A binder for this site on bacterial acyl carrier protein had to cover exposed hydrophobic side chains while accommodating the glutamates around them. Burying nonpolar surface is generally favorable, but taking water away from a charge without supplying a partner is costly. None of these antibody Fv designs was made or assayed, and all structures and binding effects were computed.

Target sequence: MKETKQLLKDLKNLISKETGVSREEIALNSHFEEDLNIDTFEFANLMISVEEVFNVEINPEDIEKIKTVQNLLHFLEDNL

Starting Fv: VH: EVKLQESGPSLVKPSQTLSLTCSVTGDTRGLFAWSWIRQFPGNRLEYMGFVASDGKKYYNPSLKSRISITRDTSKNQYYLDLNSVTTEDTAVYYCANFRLGYWGQGTTVTVSS VL: DIELTQSPATLSVTPGNSVSISCRASQSVLHNSGENRLFWYQQKSHESPRLLIKYASELVSGIPSRFSGSGSGTDFTLSINSVETEDLAVYFCQQSLESNRTFGGGTKLEIK

This is the structural model for those sequences.
Amino acid sequence: MKETKQLLKDLKNLISKETGVSREEIALNSHFEEDLNIDTFEFANLMISVEEVFNVEINPEDIEKIKTVQNLLHFLEDNL
Amino acid sequence: EVKLQESGPSLVKPSQTLSLTCSVTGDTRGLFAWSWIRQFPGNRLEYMGFVASDGKKYYNPSLKSRISITRDTSKNQYYLDLNSVTTEDTAVYYCANFRLGYWGQGTTVTVSS
Amino acid sequence: DIELTQSPATLSVTPGNSVSISCRASQSVLHNSGENRLFWYQQKSHESPRLLIKYASELVSGIPSRFSGSGSGTDFTLSINSVETEDLAVYFCQQSLESNRTFGGGTKLEIK
């Protein structure tokens, strides 16, 4: 069931649910801070939700590399 | 389950720097941002700020010129420095995870001559 | 800063009776996501705060079902149905709408 297409849909839904950003504004190349206006406080909260929903662990090395939606999608693909 | 423990001096003189350590063990989920909170005599709680693993920080504006929150992720330790303390800084100091669901036991710091 | 005002400051109750504690915010804590970023904590003597209710109404796992939360925007209530002697504590509301988190002044629950 977890195709890349479904995973992206689930990820966009989570981002929208947690931040209030509309799903229409979320693209793979969207930068969380620069394009979606998700500051450090909101980003930390979002990452905790990602860990919970997807049952993954995001370590400090990973979080520094996650700047765009695509970065986060690739992290999930590699860790699911 | 995550476990948090504050450590540092219990007595600090006015004008000195208060320095505390938070040691974190257990579940590593959510380790990318941690908070400091203090509780004054009379129960009032004040959120002091956080540090994230990428080095980004937030400081309560009431403390911004005096506070520093830093981390050593290799030791799972988080630090609070509060400069130029006065008796008004006497409080119980807590560290907590980002969502404030897990708190340390607290350490009492008295600022007195 | 978003100021949180709790009432009453002190509340005395006989075990078995129910109580409600009010928390009023100076600005809405309803996040753009539609979620109220309002939380309730219990603090027993000589202990650190314990999270009871998240997002105004979501009971934390392991917390007794006699605790519940309600409200939205600026007005919130913590309810304790059939108070037990172990509920002796100070109760705080807390908001996390933005980085500058704040706490209410606390409500001391005394058991008669």

Numbering runs sequentially along each chain. Binder residues are marked heavy or light, and all others belong to the target. Each candidate was built from, and compared with, the best design so far.

## Candidate 1

Heavy p.Phe32Gly/p.Phe98Trp changed two rings. The first had rested against Met47, Ile48, Glu51 and Ile63, the second against Phe41, Ala44, Asn45 and Ile48. The predicted direction for binding was downward.

Glycine made no lasting contact. Tryptophan kept the old neighbors and hydrogen-bonded to Asn45, while heavy Arg99 lost its bonds to that residue. Removing the first ring plausibly cost more than enlarging the second could repay.

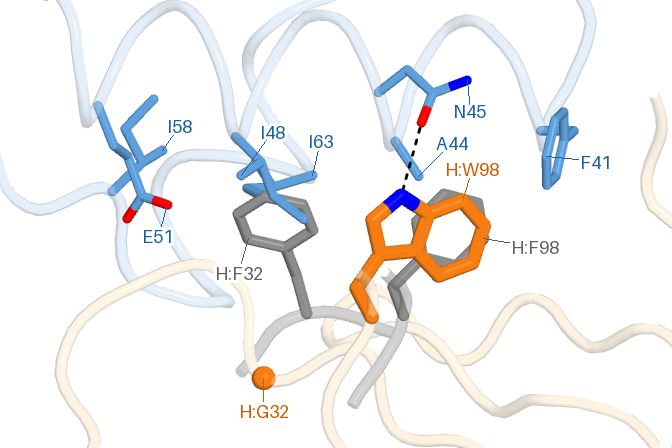
Heavy p.Phe32Gly/p.Phe98Trp is shown with old side chains in gray, new ones in orange, and target residues including Phe41, Ile48 and Ile63 in blue. The close-ups each come from a single predicted structure, whose polar contacts are dashed; some don't hold up in repeat predictions, and the text doesn't count them.

## Candidate 2

Heavy p.Phe98Leu/light p.Glu98Val replaced the ring spanning Phe41 to Ile48 and a glutamate that grazed Phe41. Once both were in the sequence, predicted affinity was far lower. The complex could not be modelled reliably, so there were no new contacts to interpret.

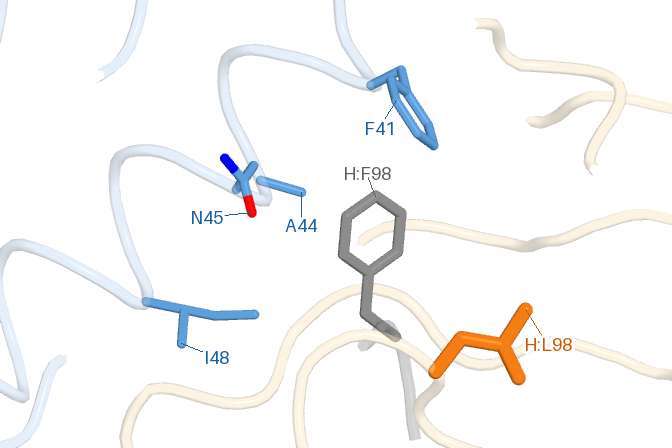
Heavy p.Phe98Leu is overlaid on the earlier pose beside Phe41, Ala44, Asn45 and Ile48.

## Candidate 3

Heavy p.Phe98Leu/light p.Ser96Gln paired the same ring replacement with a change to a serine at the edge of Phe41. This variant was predicted to bind far worse, again without a dependable pose. The shared leucine was the likely cause, being smaller than phenylalanine and lacking its flat face, although it was never tried alone.

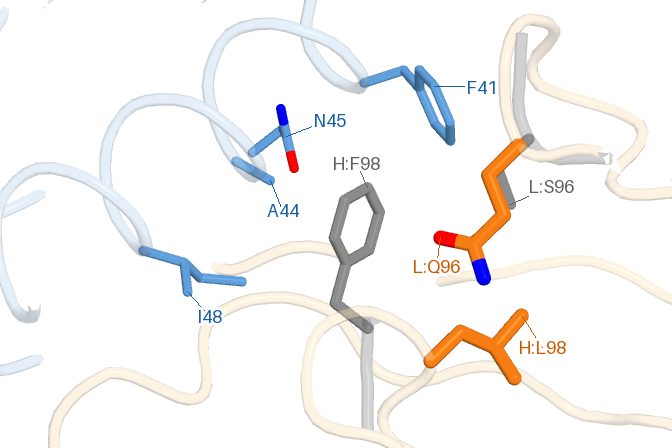
Heavy p.Phe98Leu/light p.Ser96Gln is overlaid on the earlier pose near Phe41 and Ile48.

## Candidate 4

Heavy p.Arg99Ser/light p.Ser33Asn replaced an arginine that hydrogen-bonded to Asn45 and Ser49, touched Ile48 and formed a salt bridge with Glu52. The light serine had lain against Glu18. Predicted binding moved sharply upward, and both mutations were carried forward.

Heavy Ser99 only brushed Ile48, while light Asn33 reached Lys17 and hydrogen-bonded to Glu18. Light His31 left Thr19 for Glu18, bonding to its backbone. Heavy Gly30 switched its backbone hydrogen bond from Glu51 to Asn59, and heavy Arg29 lost its bond to Asn55. Removing the bulky arginine may have let the interface settle differently, but the asparagine could also explain the gain.

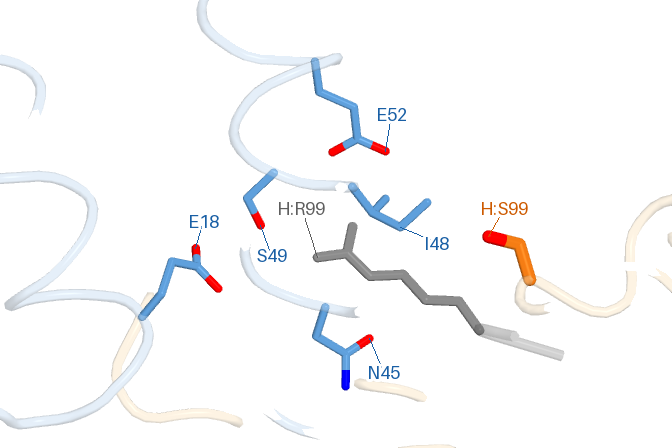
Heavy p.Arg99Ser is shown with Asn45, Ile48, Ser49 and Glu52.

## Candidate 5

Heavy p.Ala52Val/light p.Ser99Ala changed an alanine with no stable contact and a serine against Phe41. With these in place, computed affinity was higher, and this became the best design so far.

Heavy Val52 reached Ile63, and light Ala99 stayed against Phe41. Both offered nonpolar surface to hydrophobic partners, so either could have helped.

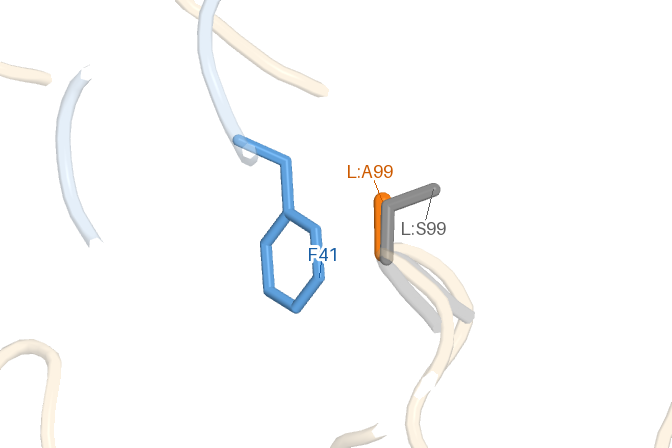
Light p.Ser99Ala is shown beside Phe41.

## Candidate 6

Heavy p.Gly30Leu/light p.Leu97Phe altered the glycine whose backbone bonded to Asn59 and a leucine that skimmed Phe41. The variant was expected to bind worse and was dropped.

Heavy Leu30 met Glu57 but lacked the Asn59 bond, and light Phe97 remained peripheral. Heavy Phe32 lost Ile58, and heavy Asp54 replaced heavy Val52 against Ile63. Glycine may have allowed a loop shape that seated its neighbors.

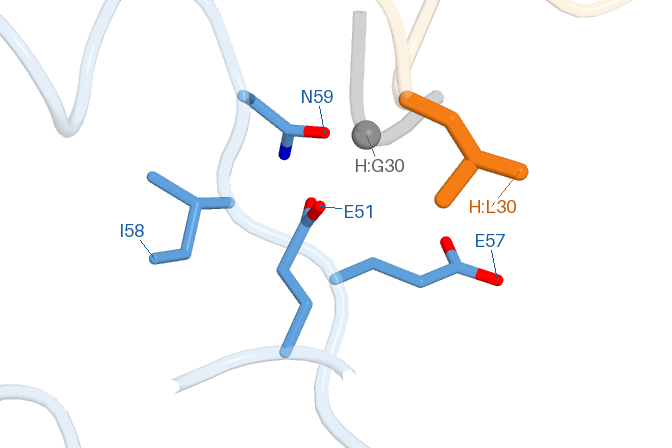
Heavy p.Gly30Leu is shown near Glu57, Ile58 and Asn59.

## Candidate 7

Heavy p.Leu31Asn/p.Phe32Asn replaced a leucine that grazed Ile58 and Pro60 and the ring that by then covered Ala44, Met47, Ile48, Ile58 and Ile63. Modelled binding went steeply downward.

Heavy Asn31 found no steady partner. Heavy Asn32 bonded to the Ile58 backbone and touched Asn59 and Ile63, while heavy Val52 lost Ile63. A small amide probably could not make up for the lost hydrophobic coverage.

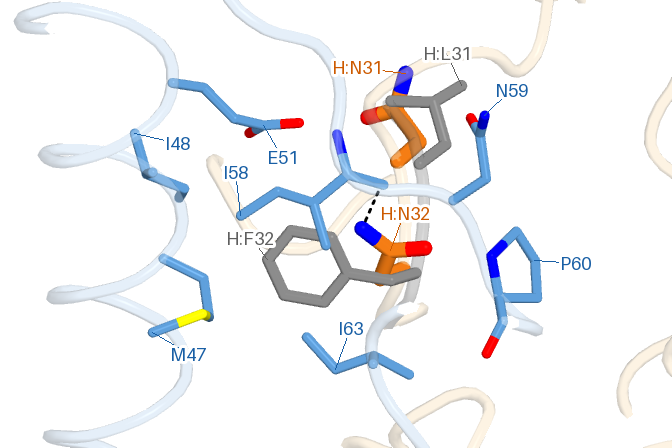
Heavy p.Leu31Asn/p.Phe32Asn is shown with Met47, Ile48, Ile58 and Ile63.

## Candidate 8

Heavy p.Phe32Tyr/p.Val52Thr introduced hydroxyls at that same ring and at the valine touching Ile63. Once they were present, predicted affinity was much lower.

Tyrosine bonded to the Ile48 backbone and contacted Met47, Pro60 and Ile63, giving up Ala44 and Ile58. Threonine left Ile63 and only grazed Thr40. Dehydrating a hydroxyl here may have been costly, though the two effects could not be separated.

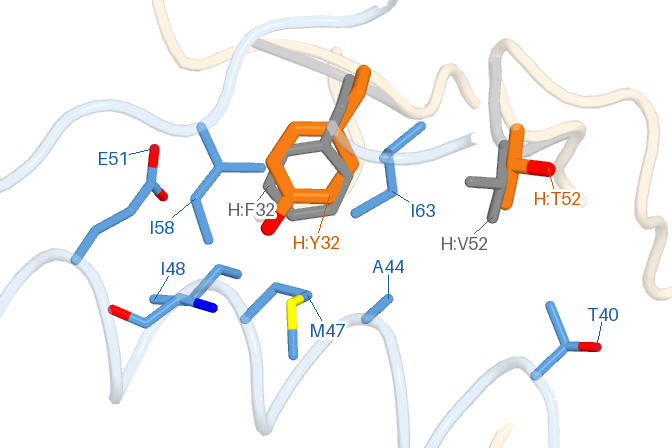
Heavy p.Phe32Tyr/p.Val52Thr is shown with Thr40, Met47, Ile48 and Ile63.

## Candidate 9

Heavy p.Gly30Tyr/p.Ser53Asn changed the glycine bonded to Asn59 and a serine resting on Pro60. The model had this variant binding worse.

Asparagine kept Pro60, while tyrosine lay against Glu57 and hydrogen-bonded to it. As with leucine, the backbone bond to Asn59 disappeared, again suggesting that glycine suited this loop.

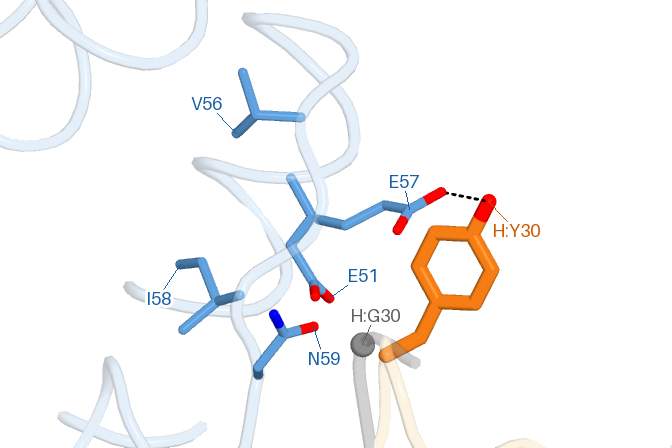
Heavy p.Gly30Tyr is shown near Glu57 and Asn59.

## Candidate 10

Heavy p.Leu31Tyr/p.Phe50His replaced the leucine skirting Ile58 and Pro60 and a ring against Thr40 and Phe41. The computed effect on binding was strongly downward.

Tyrosine stayed marginal, and histidine hardly reached Phe41. Heavy Thr73 picked up Pro60, but heavy Val52 lost Ile63 and heavy Asp54 lost a salt bridge to Lys67. The smaller, more polar histidine was probably a poor cover for Phe41.

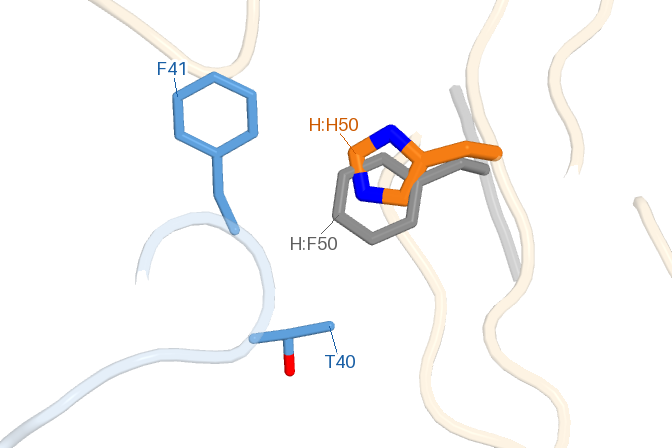
Heavy p.Phe50His is shown beside Thr40 and Phe41.

## Candidate 11

Light p.Arg37Gly/p.Ala99Leu changed an arginine salt-bridged to Glu18 and the alanine against Phe41. With both installed, expected affinity was far lower.

Glycine offered Glu18 no partner. Leucine still met Phe41, but heavy Phe98 lost Ile48. The missing charge pair, crowding by leucine, or both could have been responsible.

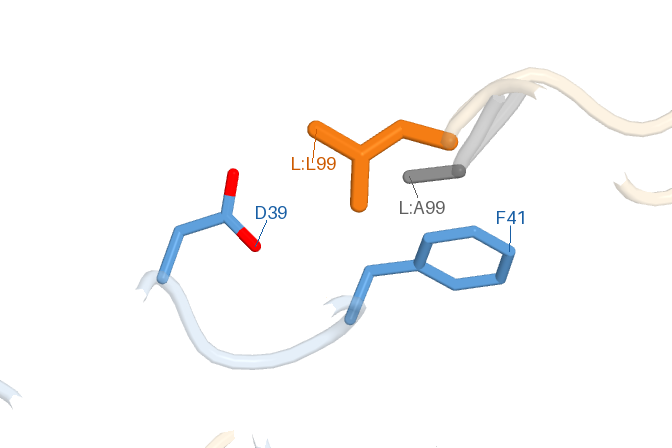
Light p.Ala99Leu is shown with Asp39 and Phe41.

## Candidate 12

Heavy p.Arg29Gly/p.Phe32Arg replaced an arginine lying against Glu57 and the ring over the Met47 patch. This variant was predicted to bind much worse.

Glycine only brushed Glu57 and Asn59, and heavy Arg32 held no steady contact. Heavy Leu31 gained Ala44, Glu51 and Ile63, but heavy Val52 and heavy Asp54 lost their partners. Despite the target's acidity, a positive charge seemed ill suited to this nonpolar patch.

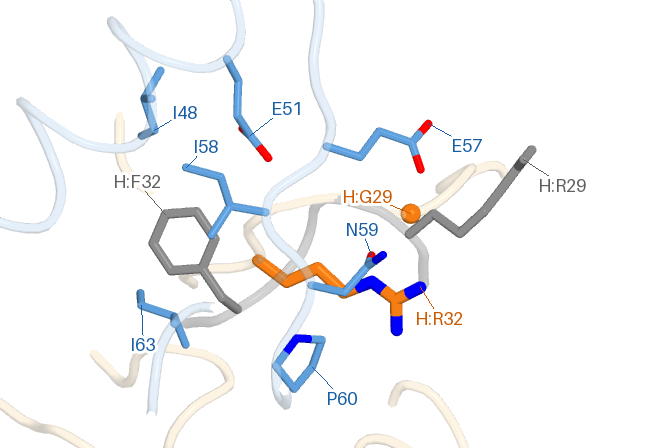
Heavy p.Arg29Gly/p.Phe32Arg is shown with Ile48, Glu51, Glu57 and Ile63.

## Candidate 13

Heavy p.Arg29Glu/light p.Leu97Ile reversed the charge beside Glu57 and reshaped the leucine skimming Phe41. Predicted binding showed no clear movement, so neither mutation was kept.

Glutamate still lay against Glu57 despite their like charges, and isoleucine remained marginal. Water may have screened the repulsion.

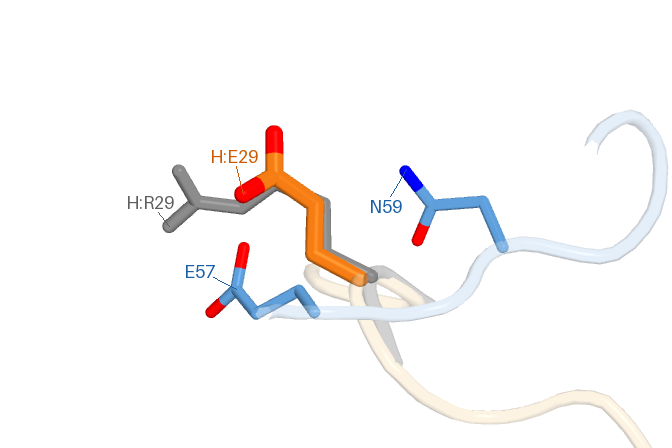
Heavy p.Arg29Glu is shown near Glu57 and Asn59.

## Candidate 14

Heavy p.Asp54Ser/light p.Leu97Trp changed an aspartate that touched Glu64 and paired with Lys67, along with the leucine near Phe41. Once these were in, computed affinity was essentially unchanged, and they were set aside.

Serine kept Glu64 without the salt bridge, and tryptophan scarcely met Phe41. Heavy Lys56 was no longer close to Lys67, while light Glu35 approached Glu18. The electrostatic changes may have roughly cancelled.

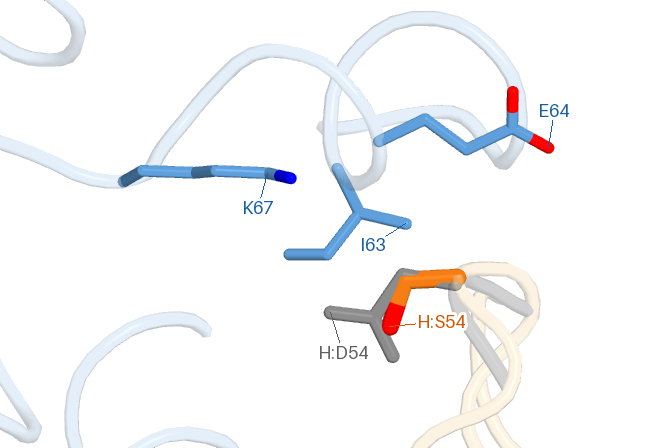
Heavy p.Asp54Ser is shown with Ile63, Glu64 and Lys67.

## Candidate 15

Light p.Arg37His/p.Ala99Leu revisited the arginine paired with Glu18 and the alanine on Phe41. The variant was modelled as binding far worse.

Leucine kept Phe41, but histidine, shorter and mostly neutral, made no stable contact. Light His31 lost its bond to the Glu18 backbone, and light Asn33 lost its packing there. The arginine may have organized this cluster, though leucine again confounded the comparison.

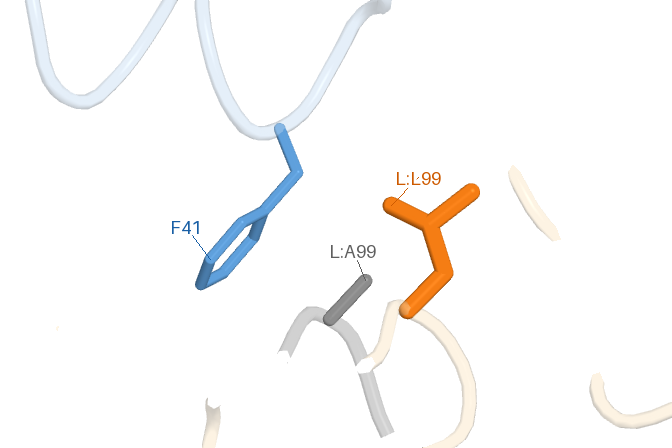
Light p.Ala99Leu is shown beside Phe41.

## Candidate 16

Heavy p.Phe50Ala/light p.Arg37His replaced the ring on Thr40 and Phe41 and the arginine at Glu18. The prediction for binding pointed sharply downward.

Neither new residue held on to the target. This fitted the earlier losses at both positions, without showing how much each contributed.

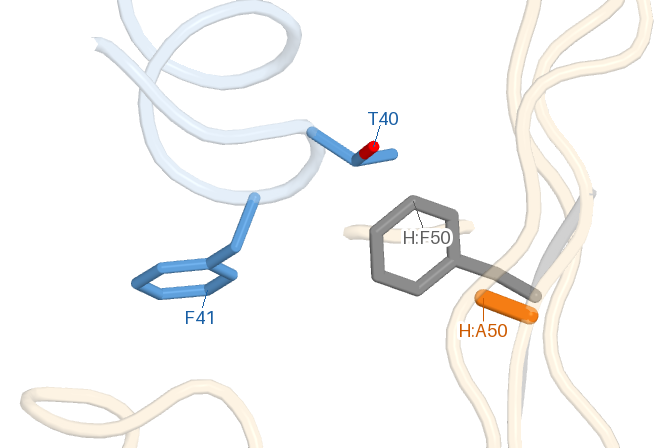
Heavy p.Phe50Ala is shown with Thr40 and Phe41.

## Candidate 17

Heavy p.Phe32Trp/p.Lys57Ile enlarged the ring on the Met47 patch and replaced a lysine grazing Thr40. With both present, predicted affinity stayed about level, and neither was retained.

Tryptophan preserved the ring's contacts, added Pro60 and hydrogen-bonded to Glu51, while isoleucine stayed marginal. Unlike the other replacements here, tryptophan still covered the whole patch, which probably explained why it was tolerated.

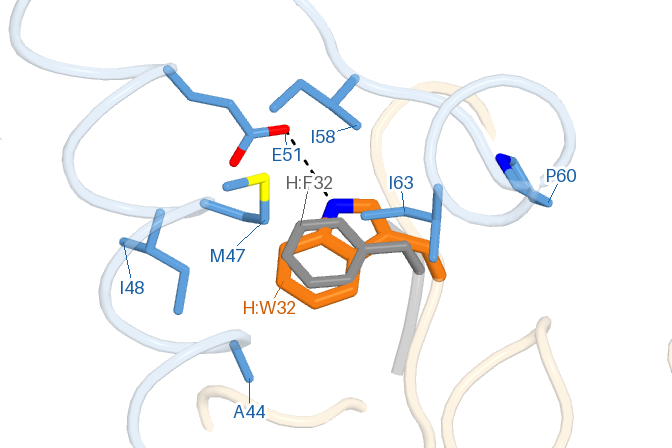
Heavy p.Phe32Trp is shown with Met47, Ile48, Glu51, Pro60 and Ile63.

## Candidate 18

Heavy p.Ser99Gln/light p.Arg101Met changed the serine brushing Ile48 and an arginine against Phe41. This variant was expected to bind about equally and was not adopted.

Glutamine made fuller contact with Ile48, and methionine kept Phe41. The light arginine had probably contributed through packing more than charge.

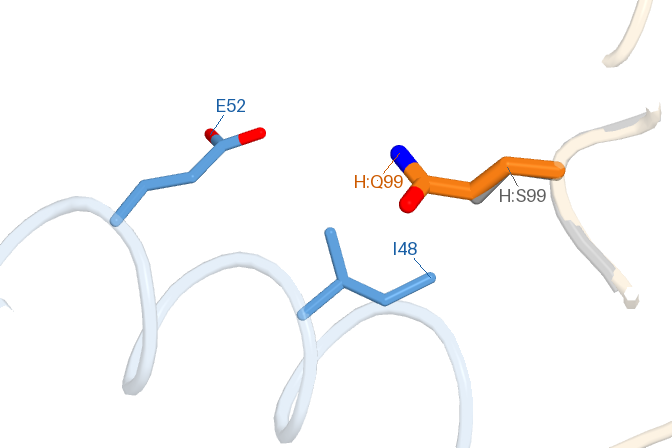
Heavy p.Ser99Gln is shown near Ile48 and Glu52.

## What the predictions favored

Candidate 5 was the best overall, with far better predicted binding than the start and a confidently modelled interface. It carried heavy p.Ala52Val/p.Arg99Ser and light p.Ser33Asn/p.Ser99Ala.

Final Fv: VH: EVKLQESGPSLVKPSQTLSLTCSVTGDTRGLFAWSWIRQFPGNRLEYMGFVVSDGKKYYNPSLKSRISITRDTSKNQYYLDLNSVTTEDTAVYYCANFSLGYWGQGTTVTVSS VL: DIELTQSPATLSVTPGNSVSISCRASQSVLHNNGENRLFWYQQKSHESPRLLIKYASELVSGIPSRFSGSGSGTDFTLSINSVETEDLAVYFCQQSLEANRTFGGGTKLEIK

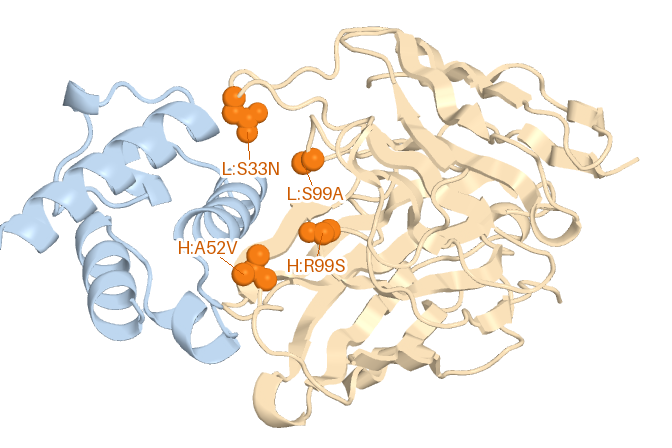
The final complex is shown with the target in pale blue, the binder in pale orange and side chains that differ from the start as orange spheres.

Because mutations came in pairs, individual preferences remained inferences. The predictions favored an aromatic core, with phenylalanine or tryptophan at heavy 32 over Met47, Ile48 and Ile63, and phenylalanines at heavy 50 and heavy 98 around Phe41. Small nonpolar residues, heavy Val52 and light Ala99, completed it.

Around that core, they favored heavy Gly30 for its backbone bond to Asn59, a neutral serine or glutamine at heavy 99, and light Arg37 with light Asn33 and light His31 at Glu18. Heavy 29, 54 and 57 and light 97 and 101 tolerated the changes tried in otherwise comparable designs. The changes to avoid were shrinking the core rings, adding a bulky side chain at heavy 30 or possibly light 99, removing the positive partner of Glu18, and trading hydrophobic coverage for a charge or a hydrogen bond.